# A nanobody against a nuclear transport factor 2 family protein

The starting design was a 117-residue nanobody that sat with all three CDR loops and a little of its framework against the target, a nuclear transport factor 2 family protein from a Xanthomonadales bacterium. All structures and binding effects described here were predicted by computation, not measured.

Target sequence: MSERAAVDRAIGLYFEGMNGNDAAVVALTDDVVFTGPMQPEPLTGEAAVRQHISEIAPFVARMDRKQTLIDGDQAAVVLEFEGLNGVVIEGVDLFRVRDGRICFNQSFFDTRPLLAGAR

Starting nanobody: EVQLVESGGGLVQPGGSLRLSCVGSGRFSSIFYAGWYRQAPGQEPEFLARIYYLGEIEYADSVKGRFTISRDLAKSTVYLQMDYLKPEDTAVYYCNAKASGETEDAWGQGTQVTVSS

Folding the sequences together gives this model.
Amino acid sequence: MSERAAVDRAIGLYFEGMNGNDAAVVALTDDVVFTGPMQPEPLTGEAAVRQHISEIAPFVARMDRKQTLIDGDQAAVVLEFEGLNGVVIEGVDLFRVRDGRICFNQSFFDTRPLLAGAR
Amino acid sequence: EVQLVESGGGLVQPGGSLRLSCVGSGRFSSIFYAGWYRQAPGQEPEFLARIYYLGEIEYADSVKGRFTISRDLAKSTVYLQMDYLKPEDTAVYYCNAKASGETEDAWGQGTQVTVSS
Repeated sequence: MSERAAVDRAIGLYFEGMNGNDAAVVALTDDVVFTGPMQPEPLTGEAAVRQHISEIAPFVARMDRKQTLIDGDQAAVVLEFEGLNGVVIEGVDLFRVRDGRICFNQSFFDTRPLLAGAR
Repeated sequence: EVQLVESGGGLVQPGGSLRLSCVGSGRFSSIFYAGWYRQAPGQEPEFLARIYYLGEIEYADSVKGRFTISRDLAKSTVYLQMDYLKPEDTAVYYCNAKASGETEDAWGQGTQVTVSS
């Protein structure tokens, strides 16, 4: 399997886990790091990152891959996320993949739609 | 570990309003949920409101329509707007939050709200 195909597969499992509320399918390394605009400090380690996915996935209505750009062991994924409460967010995730498993994920998105949860 | 500090309590007349604030240190913006409880003397603690990571909100029936939870992620702050206050709302109000990826939640020290004429 090519490196590009392995990277794309690992990202696919991440989206499958989020869309299907199944954090167990996501391929993570033991030392994975996750960070984003709602993490003032990164989450480190498989247990913490998988728990984060398991806490978020139940609230996902859909998470769509709009575009994927792969360079070696790294990728940038343009995505759209919709929560069960109707919030829609467009963003970009960076990934690095090692041995078919995500070892780094950083999310970039505007957090202001999440401030207005109550109407 | 999340450390929480409430403020905005005080003395108010019936029918008045108060806005409580809860500022989290460190990882507050990485919360899985944040919310408010209250406890009056001799009473069990009462859940009031909660906001989740993606903005989903729950209210207790006793305060729905009078209390509004909101947040400012940039300031690591969650708010409770309390309108049409009644003497029965007199209590110590506690902020409660759990950081995403953590196993234990955190509690603030509480802020007193007193509604009397």

Numbering runs sequentially along each chain and follows no antibody scheme. In CDR2, binder L54 lay against target I56, F59 and F81, with a backbone hydrogen bond to target N85. Binder Y53 packed against target M38, H52 and I56 and hydrogen-bonded to target Q39, while binder Y52 and E56 leaned on target F59.

From CDR1, F32 rested on target E55 and F59. CDR3 supplied polar contacts, including a salt bridge from K98 to target E55. Framework residues R71 and L73 reached target L114 and L115.

## The hydrophobic patch and its surroundings

The first candidate combined S29G, L54F and E102N, and the prediction was a gain in affinity. At position 54, phenylalanine kept target I56 and F81 but exchanged F59 for I89 and L114. Binder G29, like the serine, only grazed target P40, and N102 lost the backbone hydrogen bond to target Q51. No single edit could take the credit, and all three entered the working design, the best candidate so far.

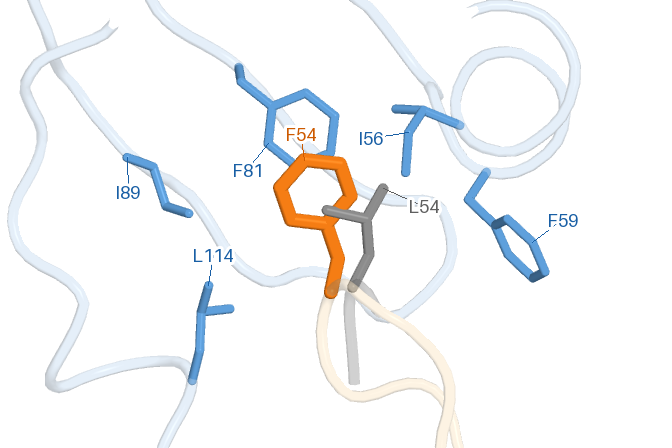
L54F among target I56, F59, F81, I89 and L114, with the old side chain gray, the new one orange and target residues blue. Each close-up shows one of several predicted models, with close polar atoms joined by dashes; the text goes by what most predictions agree on, which may be fewer bonds.

With F32W, G55D and I57F, predicted affinity sank far below that of the working design. Binder F32 had packed against the target helix, whereas G55 and I57 had only brushed the target's C-terminal tail. The candidate could not be placed reliably. Added bulk may have been the trouble, but the edits could not be separated.

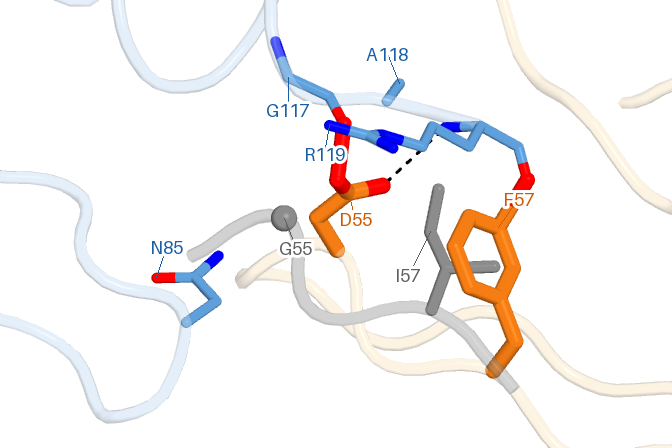
G55D and I57F near target N85, G117, A118 and R119.

For Y52L, F54I and S100Y, the computed binding verdict was strongly unfavorable. The first two edits removed aromatic rings from the patch around target F59 and F81, and the third replaced a serine that now hydrogen-bonded to target H52 and E55. No dependable pose showed which change mattered most.

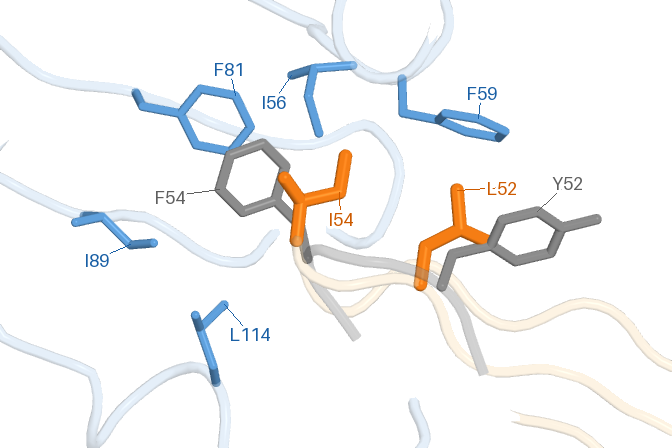
F54I and Y52L beside target I56, F59, F81, I89 and L114.

In terms of predicted binding, F54I with G55T and E56Q was a large step backward. Binder F54 had occupied the hydrophobic patch, with E56 against target F59. Threonine may have restricted a turn that glycine allowed, although the new contacts were too uncertain to support that idea.

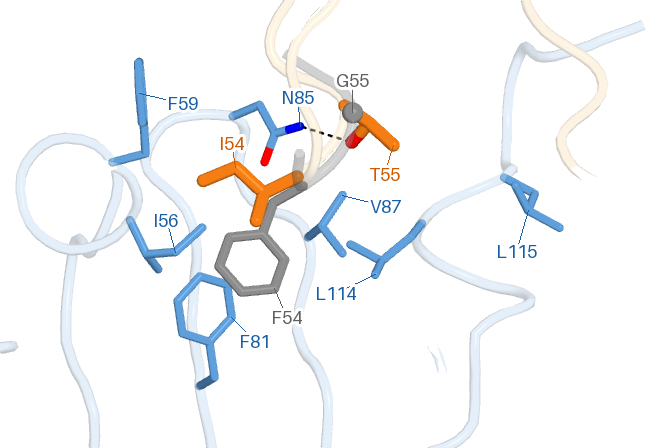
F54I and G55T with target I56, F59, F81, N85 and nearby residues.

## Around target Q39, H52 and E55

The reading on Y53S was a large predicted loss in affinity. Tyrosine had spanned target M38, H52 and I56 while bonding to target Q39, and the serine candidate had no trustworthy pose. Serine kept a hydroxyl, but presumably lacked both the reach and the packing surface.

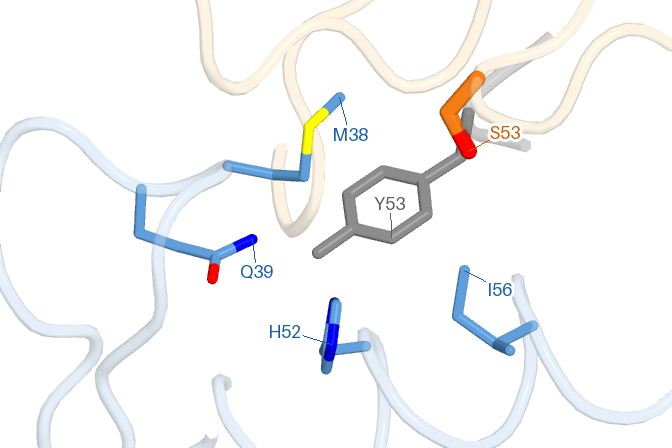
Y53S facing target M38, Q39, H52 and I56.

The S100F candidate's predicted affinity stayed about level with the working design. The new ring packed against target M38, H52, E55 and I56, but serine's hydrogen bonds disappeared, and binder Y53 lost its hold on target Q39, H52 and I56. The two rings seemed to compete for one surface, and the edit was not kept.

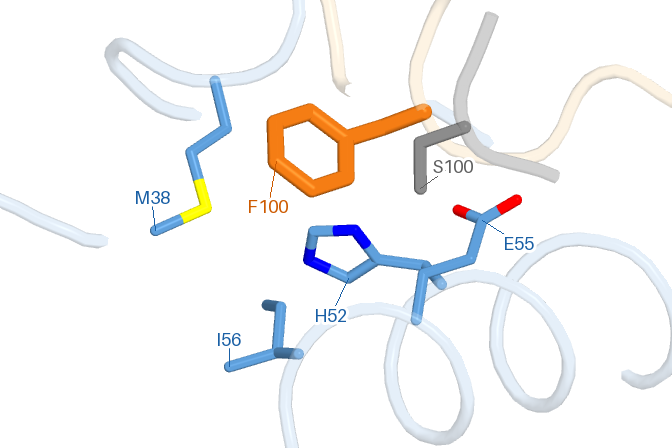
S100F beside target M38, H52, E55 and I56.

For Y53N, the modelled binding verdict was sharply unfavorable, and no reliable placement emerged. Asparagine can form hydrogen bonds, but it was probably too short to reach target Q39 and cover the surface beneath the tyrosine ring.

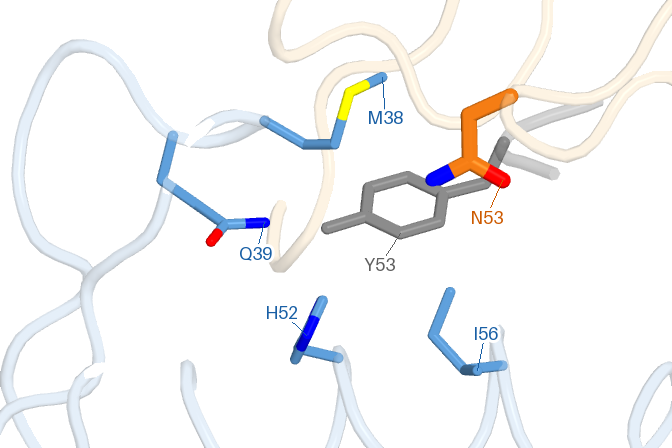
Y53N facing target M38, Q39, H52 and I56.

F32W alone was a step backward in predicted binding. Phenylalanine had fitted against target E55 and F59. The larger indole may have been too wide for that space, though its position could not be established.

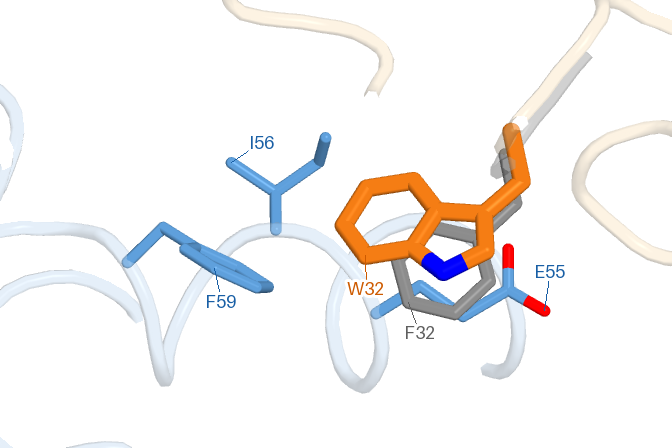
F32W near target E55, I56 and F59.

## CDR2 and its neighboring loops

F54I alone read as a loss in predicted affinity. Phenylalanine had reached target I56, F81, I89 and L114, while the isoleucine candidate gave no convincing pose. Hydrophobicity was apparently not enough, perhaps because isoleucine branches next to the backbone and presents a different shape.

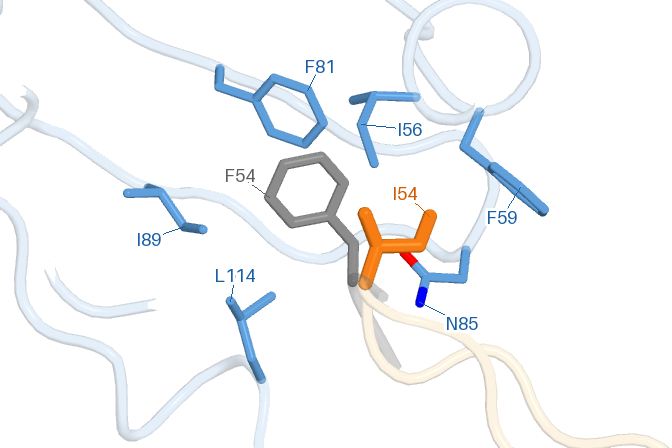
F54I among target I56, F59, F81, N85, I89 and L114.

With Y53W, E56Y and S100L, computed affinity fell far below the working design's. The edits removed the hydroxyls that had bonded to target Q39, H52 and E55, and enlarged all three side chains. Crowding was plausible, but there was no secure pose in which to check it.

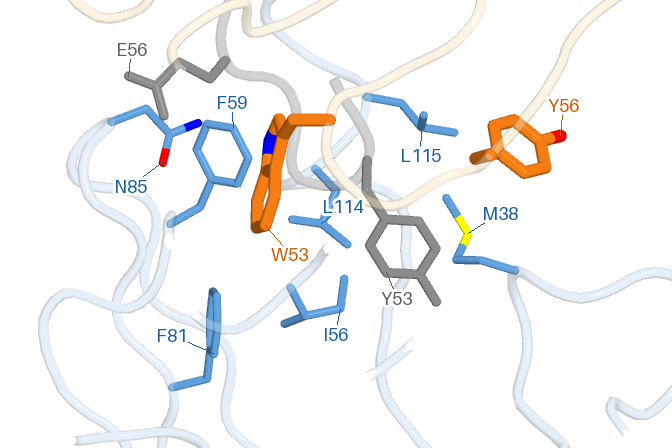
Y53W and E56Y with target M38, I56, F59, F81 and nearby residues.

For S100D, the predicted binding verdict was neutral. Aspartate hydrogen-bonded to target Q39 and H52, while binder F32 gained packing on target I56 and binder T103 on target Q51. However, the bond to target E55 gave way to a close approach of negative charges, which may have cancelled those gains. Serine stayed.

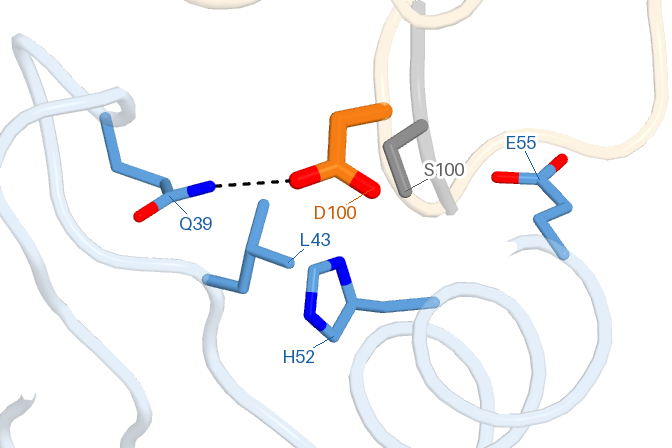
S100D beside target Q39, L43, H52 and E55.

In modelled binding, I51S was a step down. Isoleucine had only skimmed target G117, and the candidate's placement was uncertain, so the contacts did not explain the loss. The side chain may have supported CDR2 from within the nanobody.

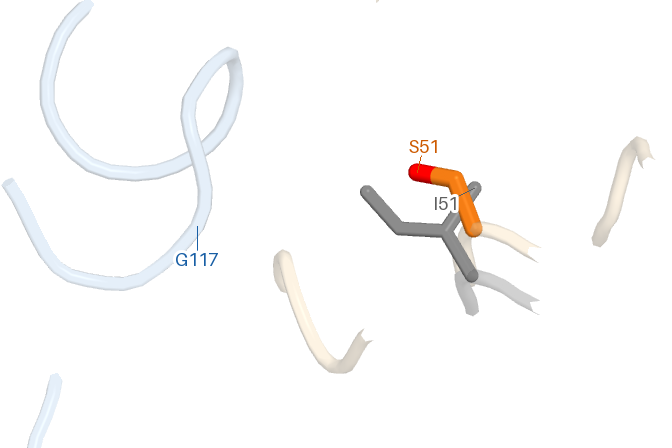
I51S near target G117.

The prediction for F32W, Y53D and N102M was a large loss in affinity, with no credible pose. F32W had already done poorly alone, and Y53D replaced a well-packed ring with a short, charged group. Binder N102 had made only glancing contact with target Q51 and E55, and the effect of replacing it remained unknown.

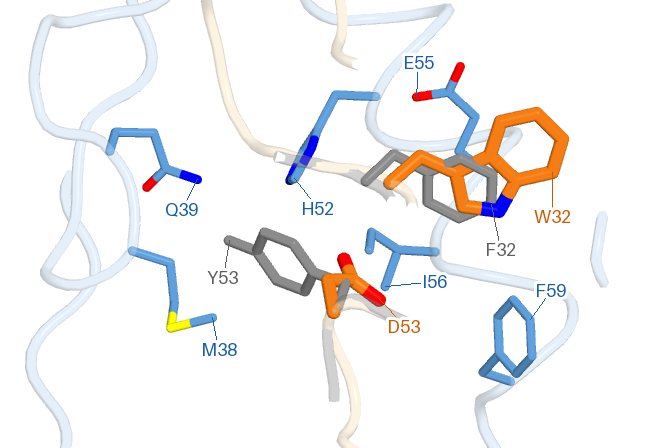
Y53D and F32W, laid onto the working design's pose, with target M38, Q39, H52, E55, I56 and F59.

The I57H candidate's expected affinity dropped below the working design's. Isoleucine had lightly touched target G117 and A118, whereas histidine held no consistent contact. Binder F54 also lost target I89, and binder L73 lost target L114, suggesting that an edit at the rim could loosen packing elsewhere.

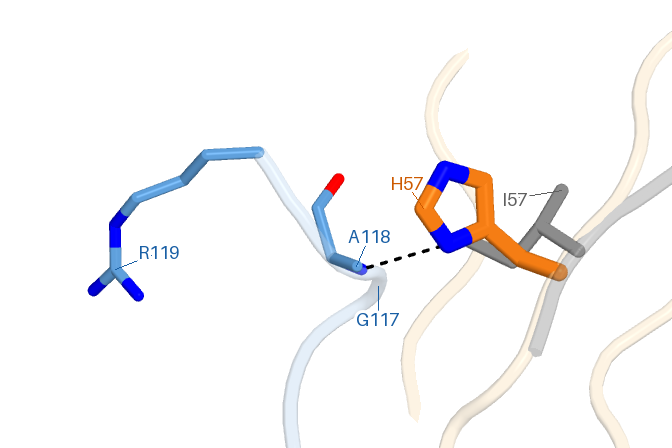
I57H near target G117, A118 and R119.

For F54L, the computed binding verdict was favorable, and the restored leucine joined the working design. It gave up target I89 and L114 but recovered target F59. Elsewhere, binder F28 gained packing on target P40 and a backbone hydrogen bond with target E41, and binder R71 packed against target L114. Leucine may have let the whole nanobody seat better. The reversal also implied that the first candidate's gain had come from S29G, E102N or both, despite L54F.

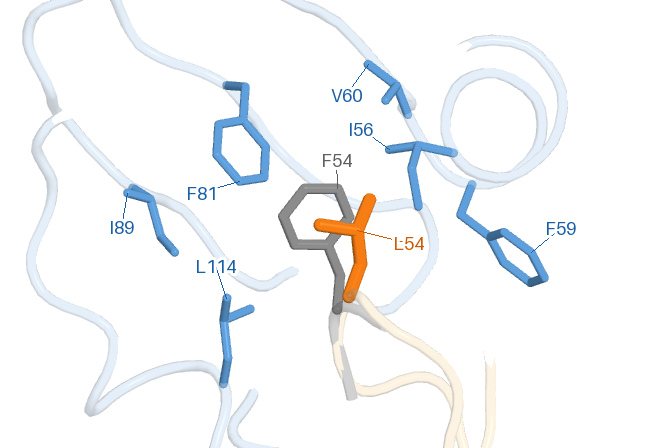
F54L among target I56, F59, V60, F81, I89 and L114.

## CDR1 and the target's loop and helix

In terms of predicted binding, G29L with E56T and G101Y was a long step backward. Binder G29 had lain close to the target loop around P40, G101 close to the target helix, and E56 against target F59 and N85. The candidate could not be positioned with confidence. The glycines may have provided clearance or flexibility, but E56T could also have contributed.

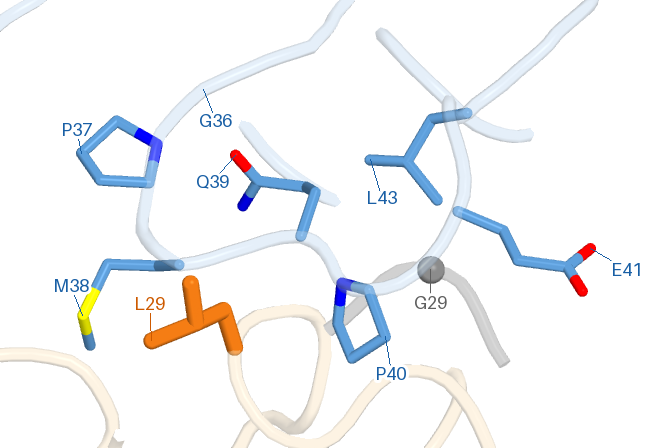
G29L, laid onto the working design's pose, beside target G36 through E41 and L43.

The reading on F32Y was a predicted gain in affinity, and the edit was carried forward. Phenylalanine had touched target E55 and F59, whereas tyrosine packed along target Q51, H52, E55 and I56 and hydrogen-bonded to that histidine. Binder S30 traded packing for a hydrogen bond to target Q39, and the G101 backbone bonded to target Q51, although binder R71 lost some contact with target L114 and L115. Tyrosine probably suited this partly polar surface by adding a hydroxyl without tryptophan's width.

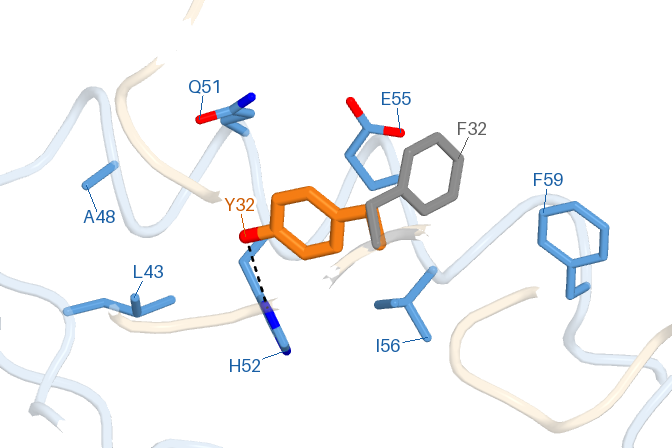
F32Y with target L43, A48, Q51, H52, E55, I56 and F59.

## The surfaces facing CDR2 and CDR3

The Y53F candidate's predicted affinity sank far below the working design's. The ring still packed against target M38 and I56, but the hydrogen bond to target Q39 and the packing on target H52 were gone. Since only the hydroxyl had been removed, this was the clearest sign that the position needed more than a ring.

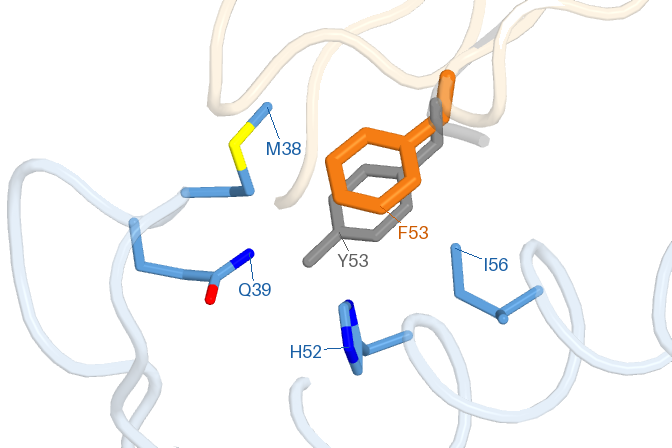
Y53F facing target M38, Q39, H52 and I56.

For E56F, S100F and G101A, the modelled binding verdict was strongly unfavorable. Binder F56 packed against target F59, F81, G83 and N85, and binder F100 against target L43 and H52. Yet the pose shifted, binder A101 lost the backbone bond to target Q51, and binder F28 and S30 lost their hold on target Q39, P40 and E41. The added packing apparently did not repay those losses.

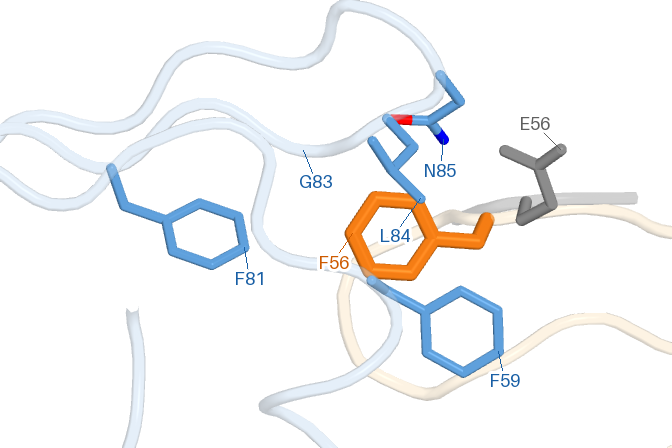
E56F beside target F59, F81, G83, L84 and N85.

## The whole interface

The best design overall was the F32Y candidate, which differed from the start by S29G, F32Y and E102N. Its predicted binding was far better than the starting design's, with moderate confidence in the modelled interface.

Final nanobody: EVQLVESGGGLVQPGGSLRLSCVGSGRFGSIYYAGWYRQAPGQEPEFLARIYYLGEIEYADSVKGRFTISRDLAKSTVYLQMDYLKPEDTAVYYCNAKASGNTEDAWGQGTQVTVSS

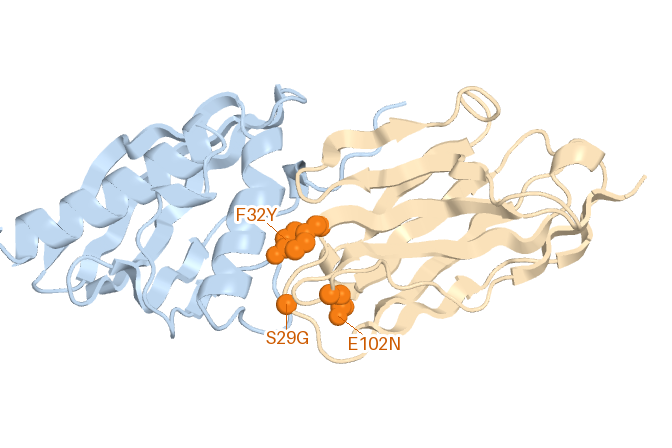
The final complex, with the target pale blue, the binder pale orange and side chains that differ from the start as orange spheres.

The predictions favored an interface built on binder positions 32, 53 and 54. Tyrosine suited both 32 and 53, pairing ring packing with a hydrogen bond to target H52 and Q39, respectively. At 54, leucine suited the patch of target I56, F59 and F81 better than phenylalanine, which in turn outdid isoleucine. Around this center, binder F28 and S30 held the target loop, Y52 and E56 covered target F59, K98 paired with target E55, and the framework met target L114 and L115.

The predictions also favored keeping isoleucine at binder 51 and 57 and, on weaker evidence from combined edits, glycine at 29, 55 and 101. Binder position 100 tolerated phenylalanine or aspartate without benefit. They disfavored every tested replacement of binder Y53, tryptophan at 32, and added bulk that won local packing at the expense of the CDR1 contacts.